# Reading the interface of a minibinder for a Peptidase M15A domain

The starting design is a 93-residue minibinder that meets its target with a loop and two helices. The target is a Peptidase M15A C-terminal domain-containing protein from Bacillota. All structures and binding outcomes here are computational predictions, and none comes from an assay.

Target sequence: MALKNFTPDEFKCYCGCGLDVCEKLKGFAQNLRDYFGWPLVISSGARCPPVNRAEGGVPDSCHLTGEAFDGYFPGHMNEAVMQHMADFAVGQGIGVIRYPNQLFCHFQVYPRNSITY

Starting design: GIEVEYLARDASGRYSRFRFRFPISLEELVEIMREAGFSEDAIEVVRSSLPSPEGARVLAHVFRRLRYSAVAREYFSPEELEEMRRFVDNVLR

The predicted pose of the binder on its target:
Amino acid sequence: MALKNFTPDEFKCYCGCGLDVCEKLKGFAQNLRDYFGWPLVISSGARCPPVNRAEGGVPDSCHLTGEAFDGYFPGHMNEAVMQHMADFAVGQGIGVIRYPNQLFCHFQVYPRNSITY
Amino acid sequence: GIEVEYLARDASGRYSRFRFRFPISLEELVEIMREAGFSEDAIEVVRSSLPSPEGARVLAHVFRRLRYSAVAREYFSPEELEEMRRFVDNVLR
């Protein structure tokens, strides 16, 4: 599926195995990009088990099933922007975890408590 | 070549300022990114961010993806790929 501001490869596992992020999250990523108006970096998409281990992911990560991606807006991130990104995700039924020390958000298919790490 | 500065933990565990230099030009990096499947948004971010403190983080995310790419293996030596790996680990850990 072609998105306006992303290539298909940007959400796939880095290793080339073909593991991909689900359509719901790709649509959300485009909605987030459209709403904020800034380039969104997908810093992590789907991660197969070897890549997940190599990248330090937890064993039950939603990235393993393509049900999560991590993203941020280079040059724009601060506490207020992260909160706004989280509010936007919640409003669309997307689970979100904010990482204020690393200045990114994790987005996932299944709502969990909107928590800050 | 391209050059970025970044803060990372040194061997003692304290934050220090580091400089990373890589022997390709920005335009060479951009063409490699296109070949590897990066979006035009990602390329715009690289162009606008490299001269700023954000540049190291942006470059690290690019290299994290590139080091797994078949395109990168055609462009970079094993030694250069290992430099990318160390840089990514220092910036993003």

The binder's loop lies against target Phe6, Thr7 and Glu10. Helix 2 runs from target Arg33 and Pro39 to Pro74, while helix 3 crosses target Tyr72 and Ser43 and reaches Tyr14 and Glu55. Each mutant alters the current lead, the best binder so far, and is compared with it.

## The loop and its neighboring helices

In silico, Ser39 to Asn should sharply lower affinity. This loop serine rests against target Phe6 and hydrogen-bonds to target Glu10. Asparagine can also hydrogen-bond, yet the mutant has no reliable pose, which suggests that the site needs serine's small size or exact geometry.

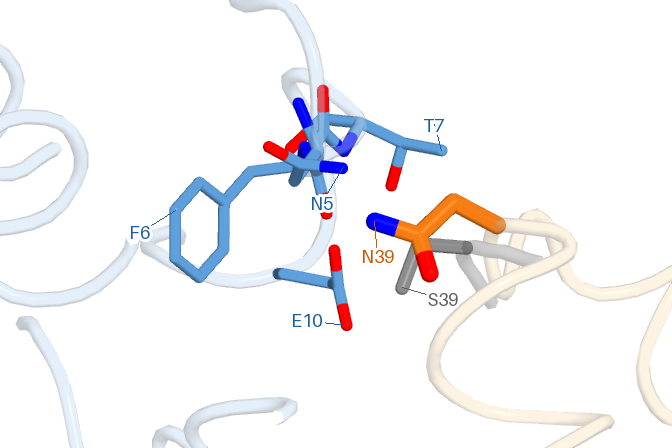
Ser39 to Asn, overlaid on the lead's pose near target Phe6 and Glu10, with the old side chain gray, the new one orange and target residues blue. In every panel, a dashed line is a polar contact in that particular model; only those that persist from model to model count as bonds in the text.

Combining Phe38 to Pro, Asp41 to Ser and Val45 to Pro flags a possible large affinity loss. Phe38 only grazes target Thr7, but Asp41 forms a salt bridge with target Arg33, and Val45 sits against target Pro39, Val41 and Pro74. The mutant's placement is uncertain. Losing the charge or distorting helix 2 with proline could each be responsible.

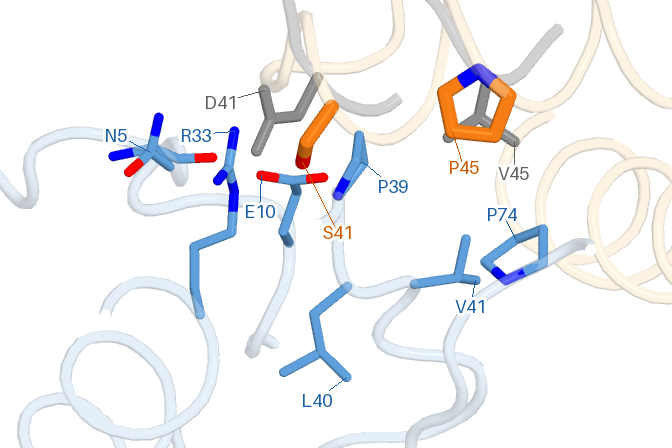
Asp41 to Ser and Val45 to Pro, overlaid on the lead's pose near target Arg33, Pro39 and Pro74.

Relative to the current lead, Asp41 to His with Val58 to Thr and Tyr68 to Trp seems to strongly disfavor complex formation. No dependable pose emerges. The mutations remove the charge facing target Arg33, put a hydroxyl beside target Pro74 and enlarge the ring at target Tyr14, and their effects cannot be separated.

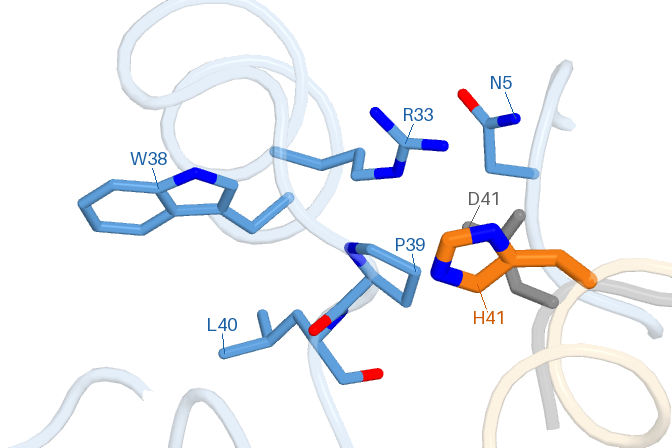
Asp41 to His, overlaid on the lead's pose near target Arg33 and Pro39.

## Helix 2 and positions away from the interface

In silico, Ser49 to Met should raise affinity substantially. The serine in helix 2 hardly reaches target Pro74, whereas methionine lies against both Pro74 and Gly75. A longer, flexible, nonpolar side chain probably covers this patch better, even though binder Val58 loses its own contact with that proline. This mutant becomes the current lead.

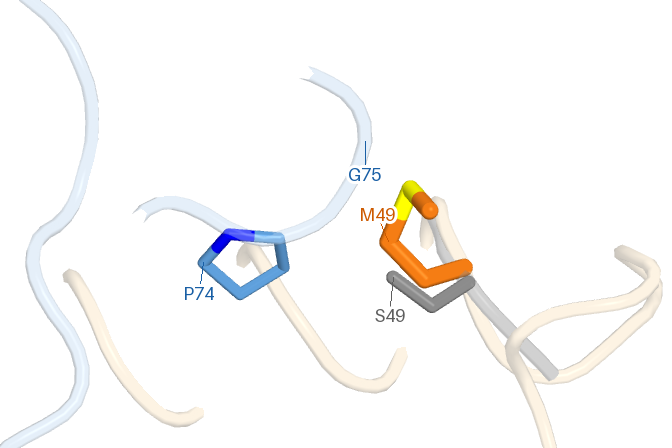
Ser49 to Met beside target Pro74 and Gly75.

Glu5 to Arg, Val45 to Leu and Tyr68 to Phe together flag a possible affinity gain. Position 5, in strand 1, has no lasting target contact either way. Leu45 meets target Pro39 and Pro74 as valine does, Phe68 keeps the contacts with target Tyr14 and Cys15, and binder Val58 regains Pro74. Better nonpolar packing is plausible, but no single mutation can take the credit. All three carry forward.

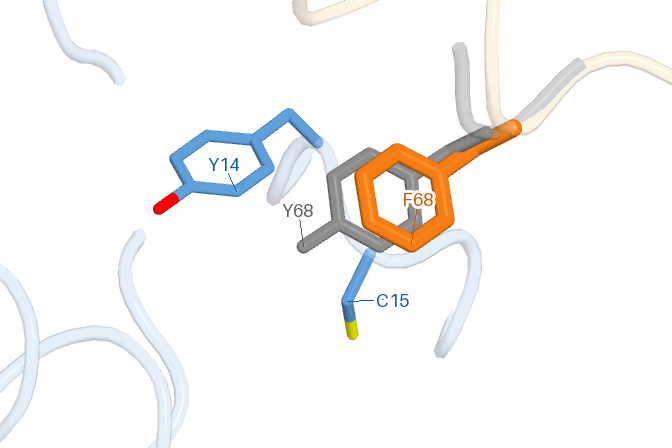
Tyr68 to Phe beside target Tyr14 and Cys15.

Relative to the current lead, Ile32 to Leu seems to leave complex formation about the same. Neither side chain at this helix 1 position steadily touches the target, and the two are chemically alike. The lead keeps Ile32.

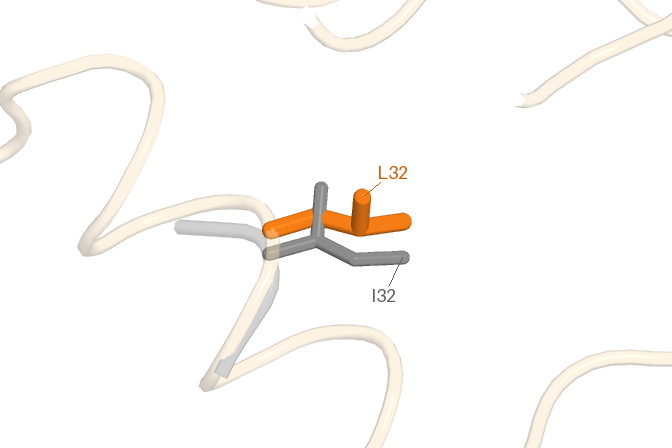
Ile32 to Leu, with no target residue close enough to be drawn.

## The surface around target Glu10 and Arg33

In silico, Phe38 to Tyr with Asp41 to Met and Glu44 to Leu should greatly lower affinity. Phe38 and Glu44 only brush target Thr7 and Pro39, respectively, and the mutant cannot be placed reliably. Suspicion falls on methionine, which cannot pair with target Arg33, although this is an inference.

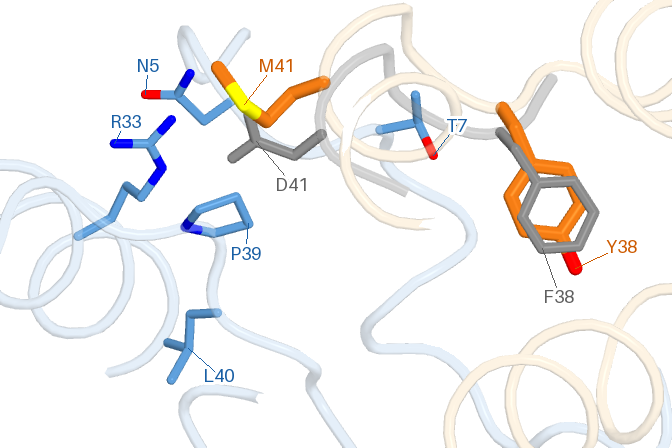
Asp41 to Met and Phe38 to Tyr, overlaid on the lead's pose near target Thr7 and Arg33.

Phe38 to Trp, Ser39 to Arg and Arg57 to Tyr together flag a possible steep affinity loss. In the lead, Arg57 of helix 3 lies against target Tyr72 and hydrogen-bonds to the backbone of target Gln102 and Leu103. Tyrosine is unlikely to reproduce those bonds, and the bulkier loop may crowd the target. The pose is unresolved.

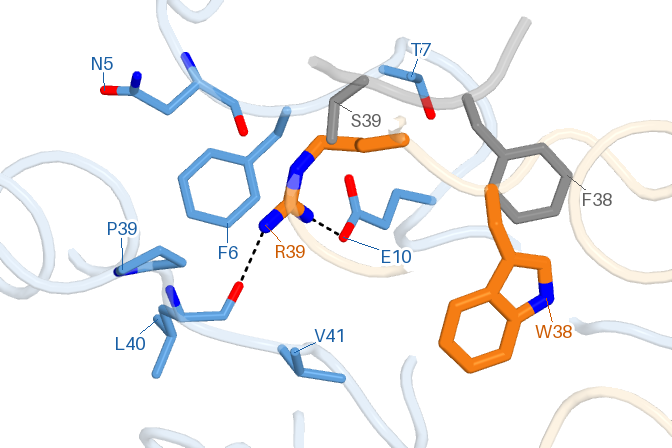
Ser39 to Arg and Phe38 to Trp near target Phe6, Thr7 and Glu10.

Relative to the current lead, Ser39 to Trp with Asp41 to Trp and Arg57 to Thr seems to heavily disfavor complex formation. Large rings replace the small partners of target Glu10 and Arg33, and threonine is probably too short to reach the target backbone as arginine does. No credible pose remains to show which matters most.

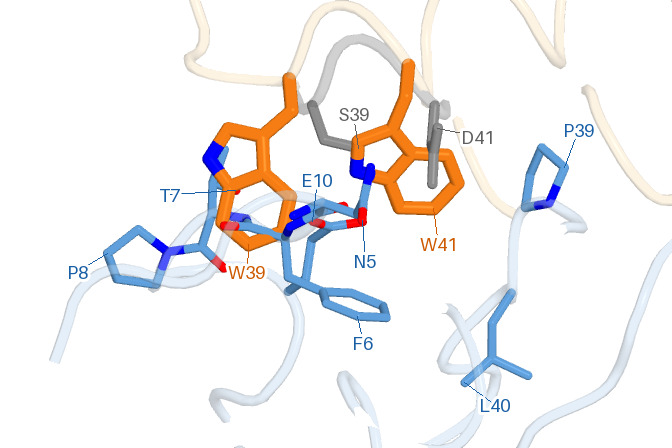
Asp41 to Trp and Ser39 to Trp, overlaid on the lead's pose near target Phe6, Glu10 and Pro39.

In silico, Asp41 to Glu with Met49 to Lys and Arg65 to Tyr should markedly lower affinity. Glutamate keeps the charge facing target Arg33 but lengthens its reach, and lysine brings a charge to target Pro74. Tyrosine replaces a helix 3 arginine that hydrogen-bonds to the backbone of target Asp9, Glu10 and Lys12. With the pose uncertain, any of these could contribute.

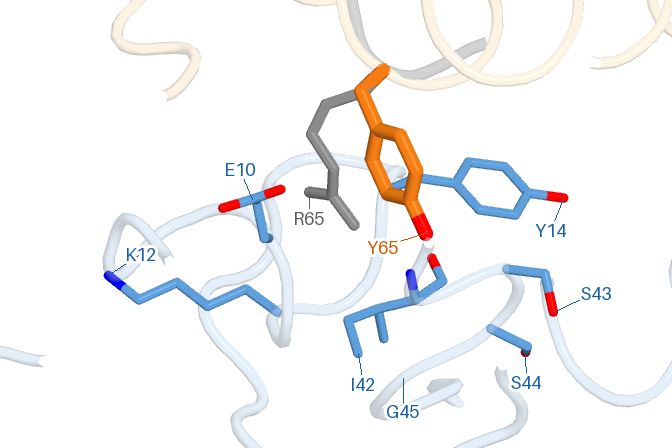
Arg65 to Tyr, overlaid on the lead's pose near target Glu10, Lys12 and Tyr14.

## Where helices 2 and 3 meet the target

Asp41 to Leu, Leu45 to His and Val58 to Phe together flag a possible major affinity loss. The mutant has no trustworthy pose. It gives up the charge that pairs with target Arg33, and it places a polar ring and a bulky one by target Pro74, where aliphatic side chains may fit more easily.

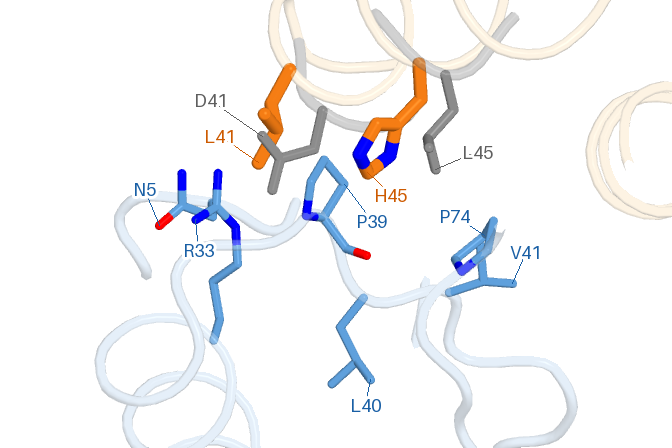
Asp41 to Leu and Leu45 to His, overlaid on the lead's pose near target Arg33, Pro39 and Pro74.

Relative to the current lead, Ser39 to Thr with Arg57 to Tyr and Arg64 to Lys seems to strongly disfavor complex formation. Arg64, in helix 3, lies on target Tyr14, hydrogen-bonds to the backbone of target Ser43 and pairs with target Glu55. Lysine preserves its charge, so the branched residue at 39 and the lost arginine at 57 are likelier causes, though no firm pose confirms this.

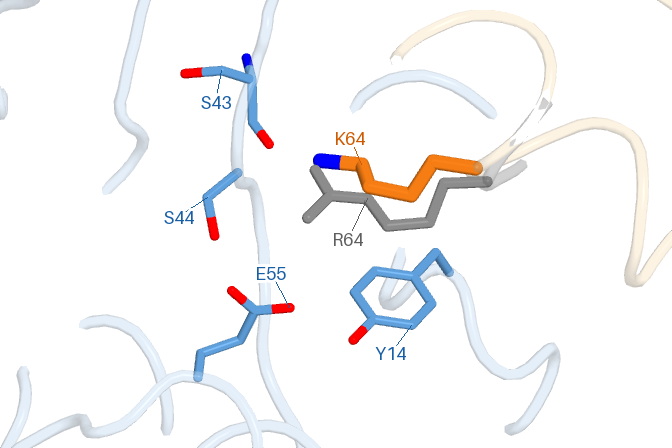
Arg64 to Lys, overlaid on the lead's pose near target Tyr14, Ser43 and Glu55.

In silico, Leu45 to Glu should drastically lower affinity. Leucine sits against target Pro39 and Pro74, and with glutamate the binder has no convincing placement. The likely reason is that a carboxylate between two proline rings sheds water without finding a polar partner.

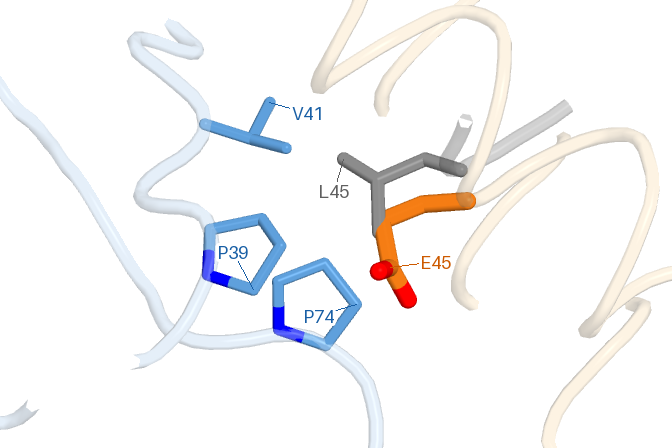
Leu45 to Glu near target Pro39, Val41 and Pro74.

Arg65 to Tyr, on its own, flags a possible large affinity loss. Tyrosine touches target Asp9 and Glu10 and keeps the backbone hydrogen bond to Glu10, but loses those to Asp9 and Lys12, along with the packing on target Tyr14. The binder's loop gains contacts with target Asn5 and Thr7, while binder Gly37, Ser39 and Arg57 lose their hydrogen bonds to target Thr7, Glu10 and Gln102, respectively. Arginine's several hydrogen-bond donors appear to hold the wider interface in register.

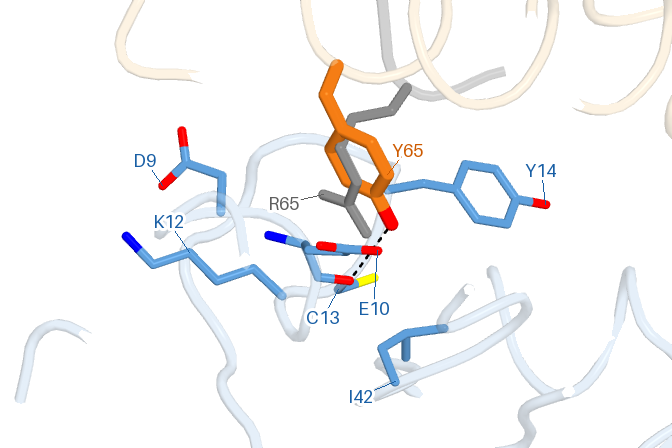
Arg65 to Tyr near target Asp9, Glu10, Lys12 and Tyr14.

Relative to the current lead, His61 to Asn with Arg65 to Ala and Phe68 to Asp seems to severely disfavor complex formation. These helix 3 mutations remove the ring lying on target Val41, Ser43 and Tyr72, the arginine that grips the target backbone, and the ring against target Tyr14 and Cys15. The pose becomes unreliable, plausibly because so much contact is lost at once.

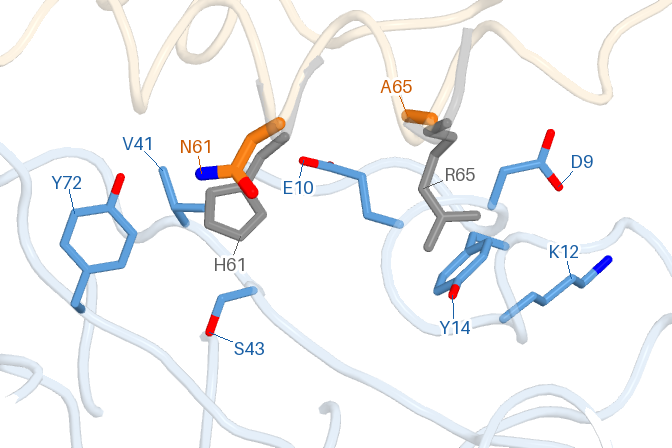
Arg65 to Ala and His61 to Asn, overlaid on the lead's pose near target Glu10, Tyr14 and Tyr72.

In silico, Met49 to Pro should lower affinity. Methionine's contact with target Pro74 disappears, and binder Leu50 touches that residue instead, evidently without compensating. Like the original serine, proline probably lacks the reach, and it may also bend helix 2.

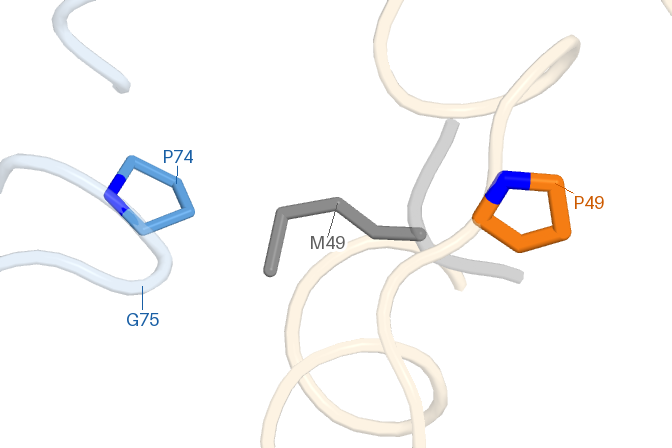
Met49 to Pro near target Pro74 and Gly75.

Glu44 to Leu, Arg64 to Lys and Glu80 to Met together flag a possible affinity gain. Position 44 still only skims target Pro39, and position 80, in helix 4, has no steady target contact. Lys64 keeps the packing on target Tyr14 and the salt bridge with target Glu55, but drops the hydrogen bond to target Ser43. The contacts do not explain the gain. All three carry forward, which suggests that Leu44 and Lys64 were not the main trouble in earlier combinations.

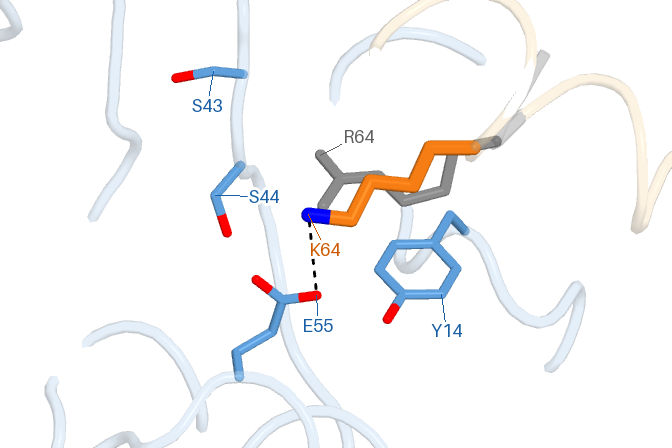
Arg64 to Lys near target Tyr14, Ser43 and Glu55.

## The whole interface

This last mutant is the best overall, with a confidently modelled interface and predicted binding far better than the starting design's. It carries Arg5, Leu44, Leu45, Met49, Lys64, Phe68 and Met80.

Final design: GIEVRYLARDASGRYSRFRFRFPISLEELVEIMREAGFSEDAILLVRSMLPSPEGARVLAHVFKRLRFSAVAREYFSPEMLEEMRRFVDNVLR

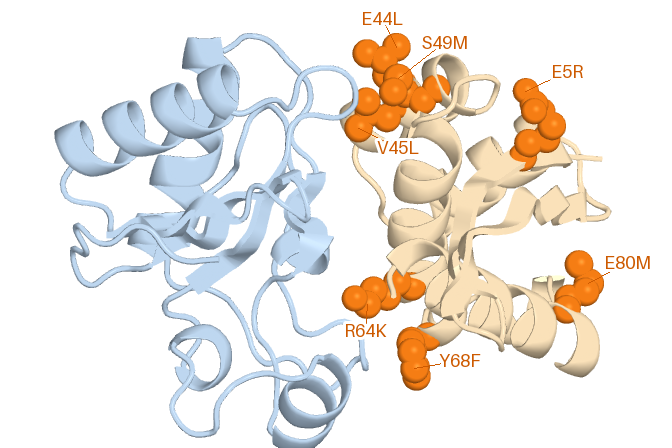
The final complex, with the target pale blue, the binder pale orange and side chains that differ from the start as orange spheres.

The predictions favor nonpolar cover for target Pro39 and Pro74: a long side chain such as methionine at binder position 49, and aliphatic ones at 45 and 58. They also favor keeping Ser39 against target Glu10 and Arg65 against the neighboring target backbone, since single replacements at both positions fare far worse.

Asp41, facing target Arg33, and Arg57, facing the backbone of target Gln102 and Leu103, also look worth keeping, although they are only ever changed alongside other positions. The same holds for the ring of His61 on target Tyr72. Near target Tyr14, the favored designs have an aromatic ring at 68 and a positive charge at 64 to pair with target Glu55.

The predictions argue against a larger side chain at 39, a negative charge at 45, proline in helix 2, and trading the arginines at 57 and 65 for residues with fewer hydrogen-bond donors.